# Side-chain substitutions in a minibinder for an Mth938-like domain

The starting design was a 63-residue minibinder with two helices joined by a loop, modelled against an Mth938-like domain-containing protein from Alphaproteobacteria. All structures and effects on binding described here were computed predictions, not measurements.

Target sequence: MSLDITPLVSDGRLMISSYGDGRFTVNDRKVEGSILLYENRVEPWTATEASEITLDSIQPLLNVAENYDILIIGYGELSKMPPKDIRLAAKEKGLVLEWMNSGAAARTFTVLQTEDRRTLAAIIAV

Starting binder sequence: EKEKRKEKKKKRIRLKIFLKVLKIVSEFLENENKKGGKETFSKSSLKILRAALRMVEKIQEED

Folding the sequences together gives this model.
Amino acid sequence: MSLDITPLVSDGRLMISSYGDGRFTVNDRKVEGSILLYENRVEPWTATEASEITLDSIQPLLNVAENYDILIIGYGELSKMPPKDIRLAAKEKGLVLEWMNSGAAARTFTVLQTEDRRTLAAIIAV
Amino acid sequence: EKEKRKEKKKKRIRLKIFLKVLKIVSEFLENENKKGGKETFSKSSLKILRAALRMVEKIQEED
Repeated sequence: MSLDITPLVSDGRLMISSYGDGRFTVNDRKVEGSILLYENRVEPWTATEASEITLDSIQPLLNVAENYDILIIGYGELSKMPPKDIRLAAKEKGLVLEWMNSGAAARTFTVLQTEDRRTLAAIIAV
Repeated sequence: EKEKRKEKKKKRIRLKIFLKVLKIVSEFLENENKKGGKETFSKSSLKILRAALRMVEKIQEED
């Protein structure tokens, strides 16, 4: 079975209902690996650990940032400081960045979606 | 012009505080969820997070 999907496009808001074992459940669909969440899409993300979170890796989110207010980054399990270039890029685009473990990120993203907040996310699978 | 910049900065600061509170509550709830050994978000934990969000918004509106 395919565990790698092309971008999942949803008619409704994206909601994450579970995570673990290297995957997420988004709108009742299982998605393997780290994810980018933007424009009602779930897209594969290349980062597998916090050290791989780079400005280039989140470029798809930055490209649509003008339509958003919030950027959530889930860095996996261990706390790390957000890279300076990412913090500055988010500020330049008018995004408020929050940096948290991946489970908290998934939960926070889903609540923000239910509250109709314009939110971008990049979450490392754990 | 100046008033618009002030209002935009104020709104951004409010959002930063809002998200910081959500981060703290979310990380607390995540720690509790892991103690239970479940990876599915419980309805009550989402409800608690949503309540915290509403409380922060109310406080910010009164300022």

The binder's first helix lay across target Ile70, Val96 and Glu98 and continued along the target helix bearing Ala104, Arg107 and Thr108. Its loop formed backbone hydrogen bonds with the target strand at Ser17 and Tyr19, and its second helix made salt bridges to target Glu115 and Arg117. Each variant was built on and compared with the working design, meaning the best one up to that point.

## R12Y

Binder Arg12, in the first helix, touched target Val96 and hydrogen-bonded to the backbone of target Leu95. The binder with R12Y was predicted to be a comparable hit to the starting design, which was retained. Tyrosine kept only the Val96 contact, suggesting that the hydrogen bond was dispensable or that the ring compensated for it.

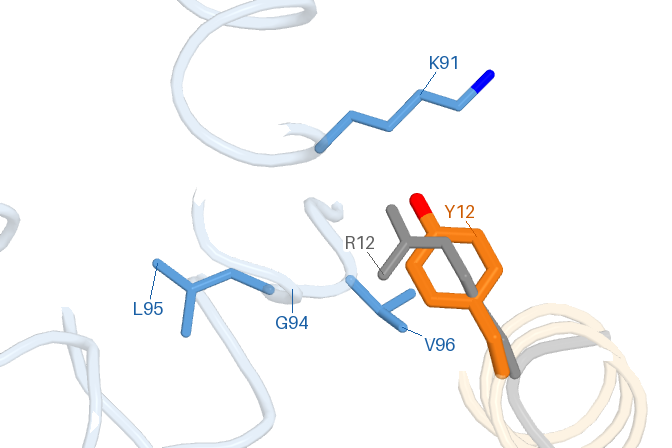
R12Y near target Lys91, Leu95 and Val96, with the old side chain in gray, the new one in orange and target residues in blue. In every panel, a dashed line is a polar contact in that particular model; the text counts only contacts that most of the models share.

## L19Q

Binder Leu19, midway along the first helix, rested against target Ile70, Val96, Glu98 and Leu112. For L19Q, predicted binding was lower, and the substitution was dropped. Glutamine could not be placed with confidence, so its contacts were unknown. A polar amide would plausibly be costly to bury in this largely hydrophobic patch.

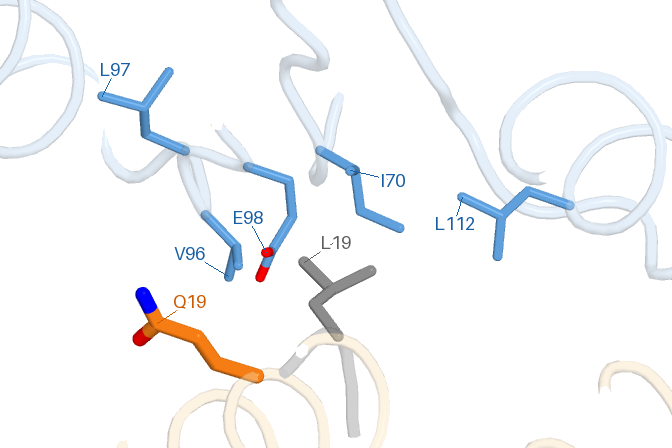
L19Q with target Ile70, Val96, Glu98 and Leu112.

## F41Y

Binder Phe41, in the loop, sat among target Ile16, Ser17, Tyr19, Ala106 and Arg107 and paired its backbone with Ser17. F41Y had no appreciable effect on modelled binding and was not kept. Tyrosine hydrogen-bonded to target Thr110 and the backbones of Ile16 and Ala106, but the Ser17 pairing was gone. The new bonds may only have offset that loss and the cost of burying a hydroxyl.

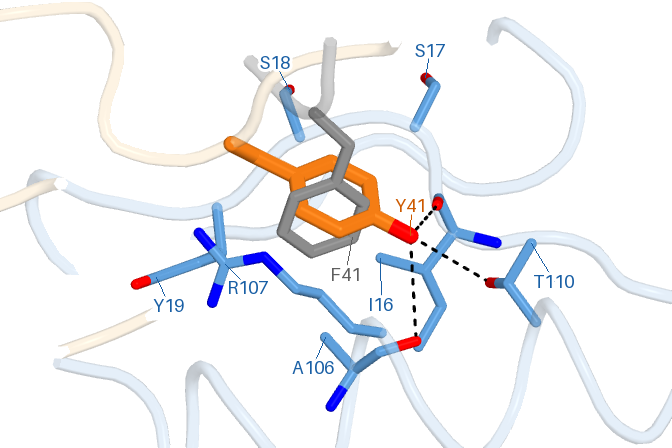
F41Y among target Ile16, Ser17, Tyr19, Ala106, Arg107 and Thr110.

## L15T

Binder Leu15, in the first helix, contacted target Asp69, Ile70 and Val96. Introducing L15T raised predicted binding, and this variant became the working design. Threonine kept Ile70 and Val96 without reaching Asp69, while binder Phe18 shifted from target Leu112 to Ile70. A short, branched side chain may have let the helix settle better against the target strands.

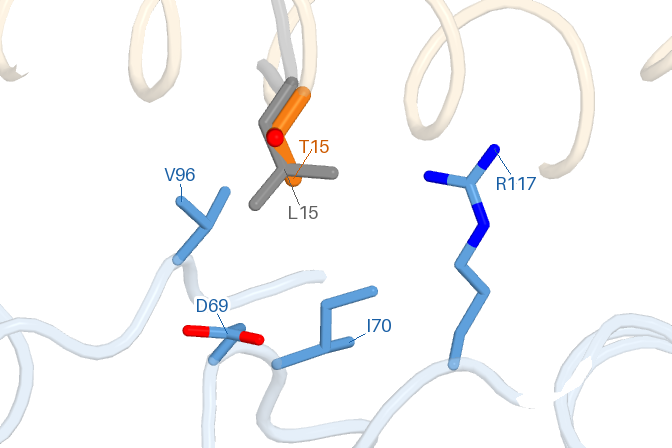
L15T with target Asp69, Ile70 and Val96.

## T40E

Binder Thr40, in the loop, had no consistent contact with the target. The prediction for T40E was essentially unchanged binding, so threonine stayed. Glutamate only grazed target Ser17 and Ser18, and binder Glu30 gained a contact with target Ala104. The added charge probably remained mostly in solvent.

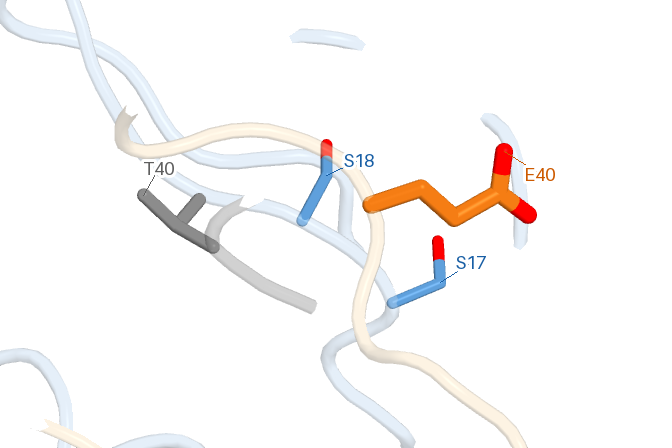
T40E near target Ser17 and Ser18, with the old binder superimposed on the new pose.

## T40A

The same binder threonine, still without a stable partner, was next replaced by alanine. The T40A variant was a weaker predicted hit than the working design and was set aside. Alanine just brushed target Arg107, and the contacts did not explain the decline. An effect on the loop's shape was one possibility.

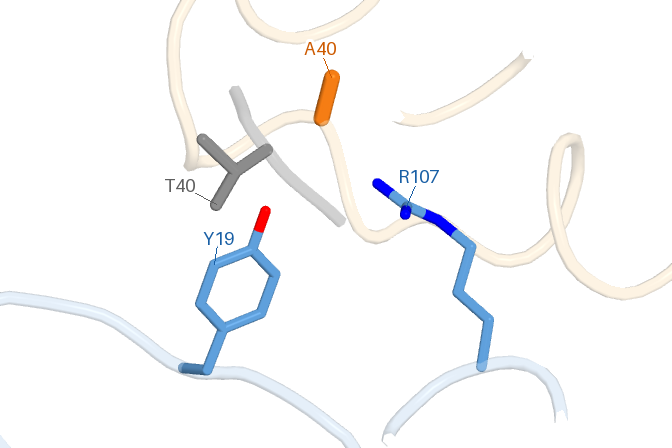
T40A near target Tyr19 and Arg107.

## E30D

Binder Glu30, late in the first helix, hydrogen-bonded to target Tyr19 and formed a salt bridge with target Arg107. For E30D, computed binding held steady, and the working design was unchanged. Aspartate preserved both interactions and touched target Gly103, although binder Ser45 lost its hydrogen bond to Arg107. Either length of acidic side chain could apparently reach these partners.

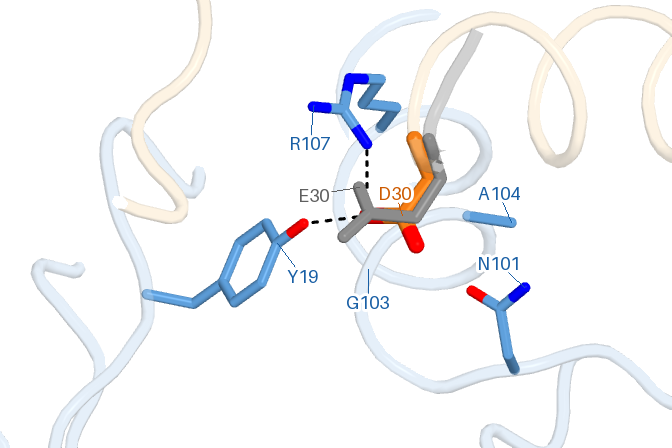
E30D with target Tyr19, Gly103 and Arg107.

## E27D/F41L

Binder Glu27, in the first helix, lightly touched target Tyr75, Met100, Asn101 and Ala104, while binder Phe41 lay against target Ile16, Ser17, Tyr19 and Arg107. E27D/F41L was unfavorable for predicted binding and was discarded.

Asp27 only skimmed target Arg107, which was also the sole partner left to Leu41. Binder Lys20 and Lys23 lost their salt bridges to target Glu98, and Lys23 its hydrogen bond to the target Trp99 backbone. Despite some gains elsewhere, the binder seemed to have loosened from both strand regions, though neither substitution could be blamed individually.

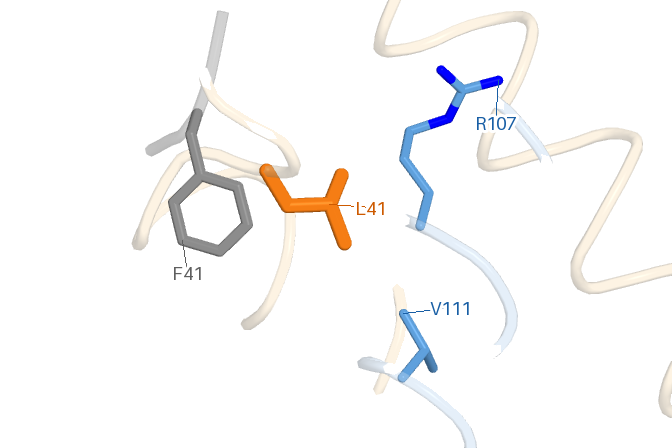
F41L near target Arg107 and Val111, with the old binder superimposed on the new pose.

## S26A/E30D

Binder Ser26, in the first helix, touched target Ala104 and hydrogen-bonded to target Thr108, while binder Glu30 engaged target Tyr19 and Arg107. Introducing S26A/E30D increased predicted binding, and both substitutions were carried forward.

Ala26 kept the Ala104 contact without the hydrogen bond, and Asp30 held both polar partners. Binder Glu27 settled against target Ala104, and binder Lys34 formed a salt bridge with target Glu77. Since E30D alone had been neutral, S26A probably drove the gain, at least alongside Asp30. Alanine favors helices and may have suited this close approach better than a hydroxyl.

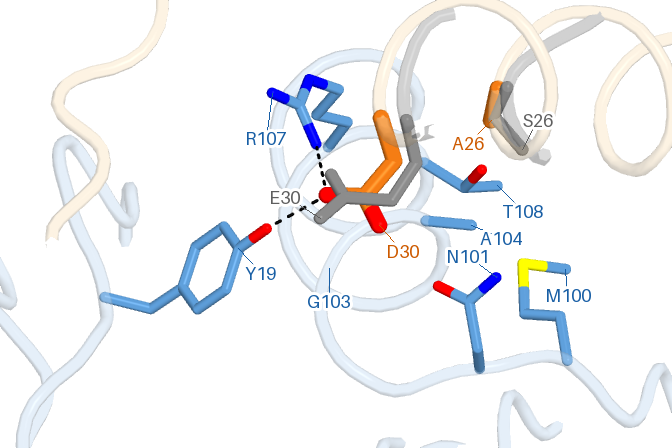
S26A/E30D with target Tyr19, Gly103, Ala104, Arg107 and Thr108.

## R12M/L19I

Binder Arg12 now touched target Lys91 and Val96 and bonded to the Leu95 backbone, while binder Leu19 contacted target Ile70, Val96 and Glu98. The prediction for R12M/L19I was reduced binding, and neither substitution was kept. Met12 touched only target Gly94, and Ile19 exchanged Val96 for target Leu112. Both positions thus left Val96, a plausible cause that could not be assigned to either alone.

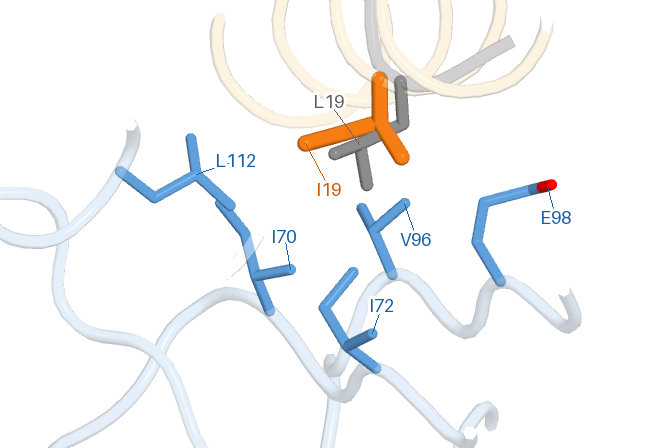
L19I with target Ile70, Val96, Glu98 and Leu112.

## R12V/D30N

Binder Arg12 reached target Lys91, Leu95 and Val96, and binder Asp30 held target Tyr19, Gly103 and Arg107. The binder with R12V/D30N was modelled as a weaker hit, so the working design stood. Val12 had only a glancing contact with Val96. Asn30 hydrogen-bonded to target Tyr19, Asn101 and Arg107 but, being neutral, could not form the salt bridge. Lost reach, lost charge or both may have been responsible.

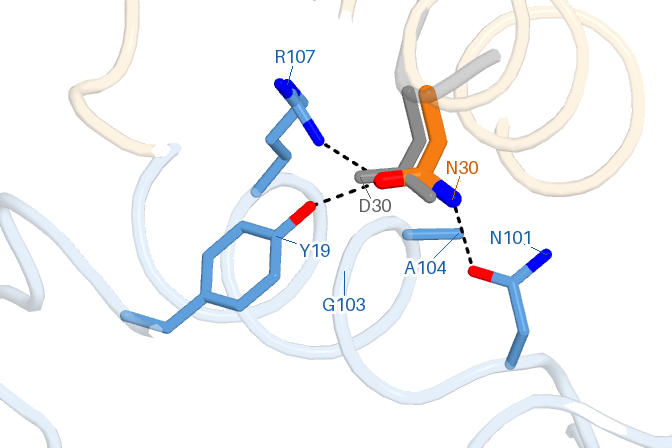
D30N with target Tyr19, Asn101, Gly103 and Arg107.

## F41V

Binder Phe41 occupied the site between target Ile16, Ser17 and Tyr19 on one side and Ala106 and Arg107 on the other. For F41V, predicted binding was higher, and valine entered the working design.

Val41 kept those contacts and the backbone pairing with Ser17, and added target Thr110. Binder Thr40 gained a backbone hydrogen bond to Arg107, and binder Leu46 moved from Arg107 onto target Thr110 and Val111. Small size alone was a doubtful explanation, given the earlier leucine-containing variant. Valine's β-branching favors an extended backbone and may have helped seat the loop along the strand.

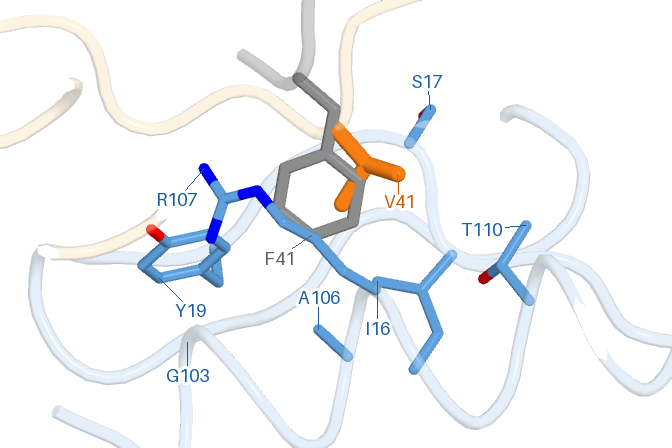
F41V among target Ile16, Ser17, Tyr19, Ala106, Arg107 and Thr110.

## E39F

Binder Glu39, in the loop, lay against target Tyr19 and made a backbone-to-backbone hydrogen bond with it. E39F had no clear effect on predicted binding and was not adopted. Phenylalanine made the same contacts, suggesting that this position worked mainly through its backbone.

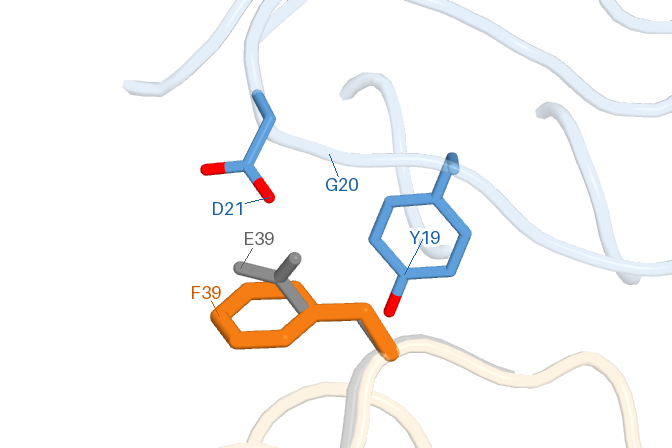
E39F near target Tyr19, Gly20 and Asp21.

## T15Q

Binder Thr15 sat against target Ile70 and Val96. Introducing T15Q lowered computed binding, so threonine was retained. Glutamine touched only Val96, binder Phe18 moved from Ile70 back to target Leu112, and binder Lys11 lost a salt bridge to target Asp69. Together with the leucine comparison, this suggested that longer side chains fitted poorly here.

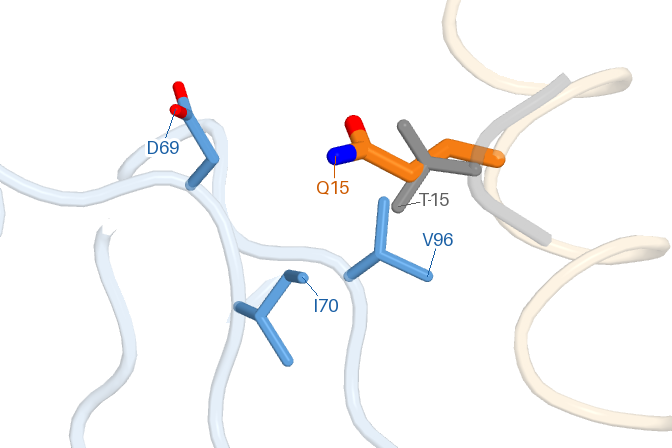
T15Q with target Asp69, Ile70 and Val96.

## T40S/E57K

Binder Thr40 made a backbone hydrogen bond to target Arg107, and binder Glu57, in the second helix, formed a salt bridge with target Arg117. The prediction for T40S/E57K was weaker binding, and the pair was dropped. Ser40 kept its bond, but Lys57 put a positive charge beside Arg117, and binder Val41 lost target Ala106 and Thr110. Repulsion was a likely contributor, although a loop change caused by serine could not be excluded.

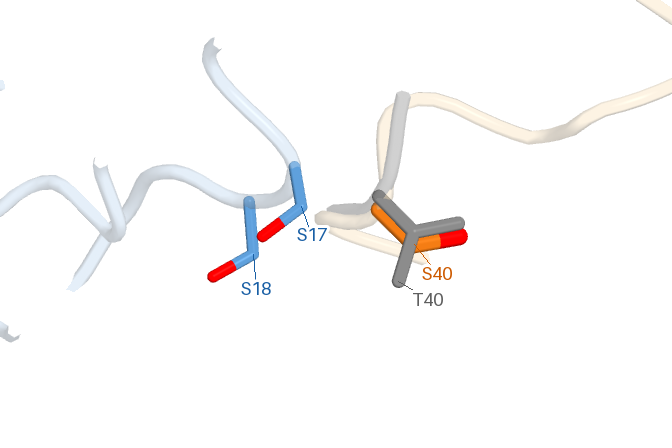
T40S near target Ser17 and Ser18.

## E39K/S45N

Binder Glu39 paired with target Tyr19, while binder Ser45, in the second helix, made only marginal contact with target Arg107. The binder with E39K/S45N was a stronger predicted hit and became the working design.

Lys39 kept the Tyr19 contacts, and Asn45 both lay against Arg107 and hydrogen-bonded to it. The longer amide may have secured that arginine, and lysine may have suited nearby target Asp21, although no salt bridge appeared. Neither substitution was tried alone.

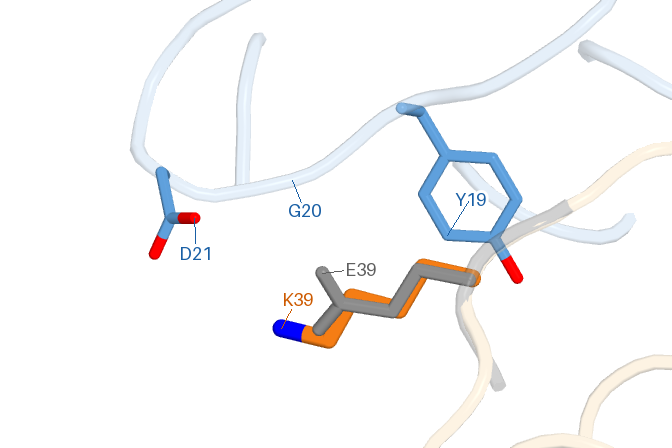
E39K near target Tyr19, Gly20 and Asp21.

## R12Y/A51K

Binder Arg12 still contacted target Lys91, Leu95 and Val96, whereas binder Ala51, in the second helix, had no regular partner. For R12Y/A51K, predicted binding stayed about level, and the pair was not kept. Tyr12 again touched only Val96, and Lys51 remained clear of the target, consistent with the earlier tolerance of tyrosine and an exposed position 51.

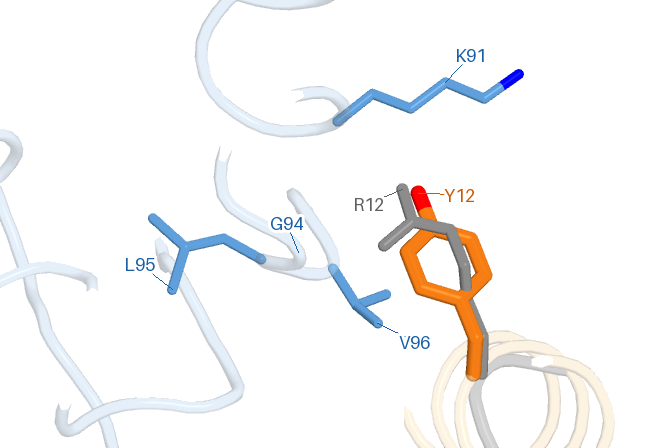
R12Y near target Lys91, Leu95 and Val96.

## The design with L15T/S26A/E30D/E39K/F41V/S45N

The best design overall carried these six substitutions. It was predicted to bind far better than the starting design, and its interface was modelled with confidence.

Final binder sequence: EKEKRKEKKKKRIRTKIFLKVLKIVAEFLDNENKKGGKKTVSKSNLKILRAALRMVEKIQEED

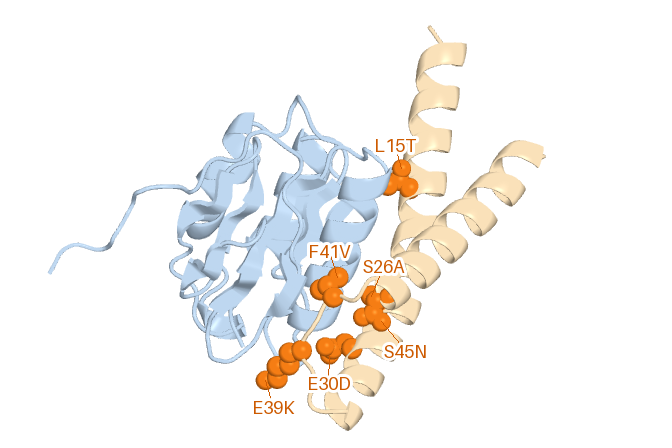
The final complex, with the target in pale blue, the binder in pale orange and side chains that differ from the start as orange spheres.

## What the predictions favored against this target

Over target Ile70 and Val96, the predictions favored a short, branched threonine at binder position 15 and leucine at 19, with glutamine disfavored at both. Binder position 12 accepted arginine or tyrosine, both large enough to reach Val96. Binder Lys23 tied the helix to target Glu98 and the Trp99 backbone, and alanine suited position 26 opposite target Ala104.

Around target Tyr19 and Arg107, the preferred arrangement was an acid at binder position 30, valine at 41, and loop backbone pairing with target Ser17 and Tyr19. Lys39 and Asn45 were favored as a pair. Position 40 accepted threonine or glutamate, while alanine was best avoided.

On the binder's second helix, Leu46 and Leu49 covered target Val111, Arg50 and Arg54 paired with target Glu115, and Glu57 paired with target Arg117, though none was varied alone. Variants that removed the acid at binder position 30 or reversed the charge at 57 were predicted to bind less well, each alongside another substitution. Extra hydrogen bonds did not reliably help, and the predictions tended to favor a close fit with the salt bridges preserved.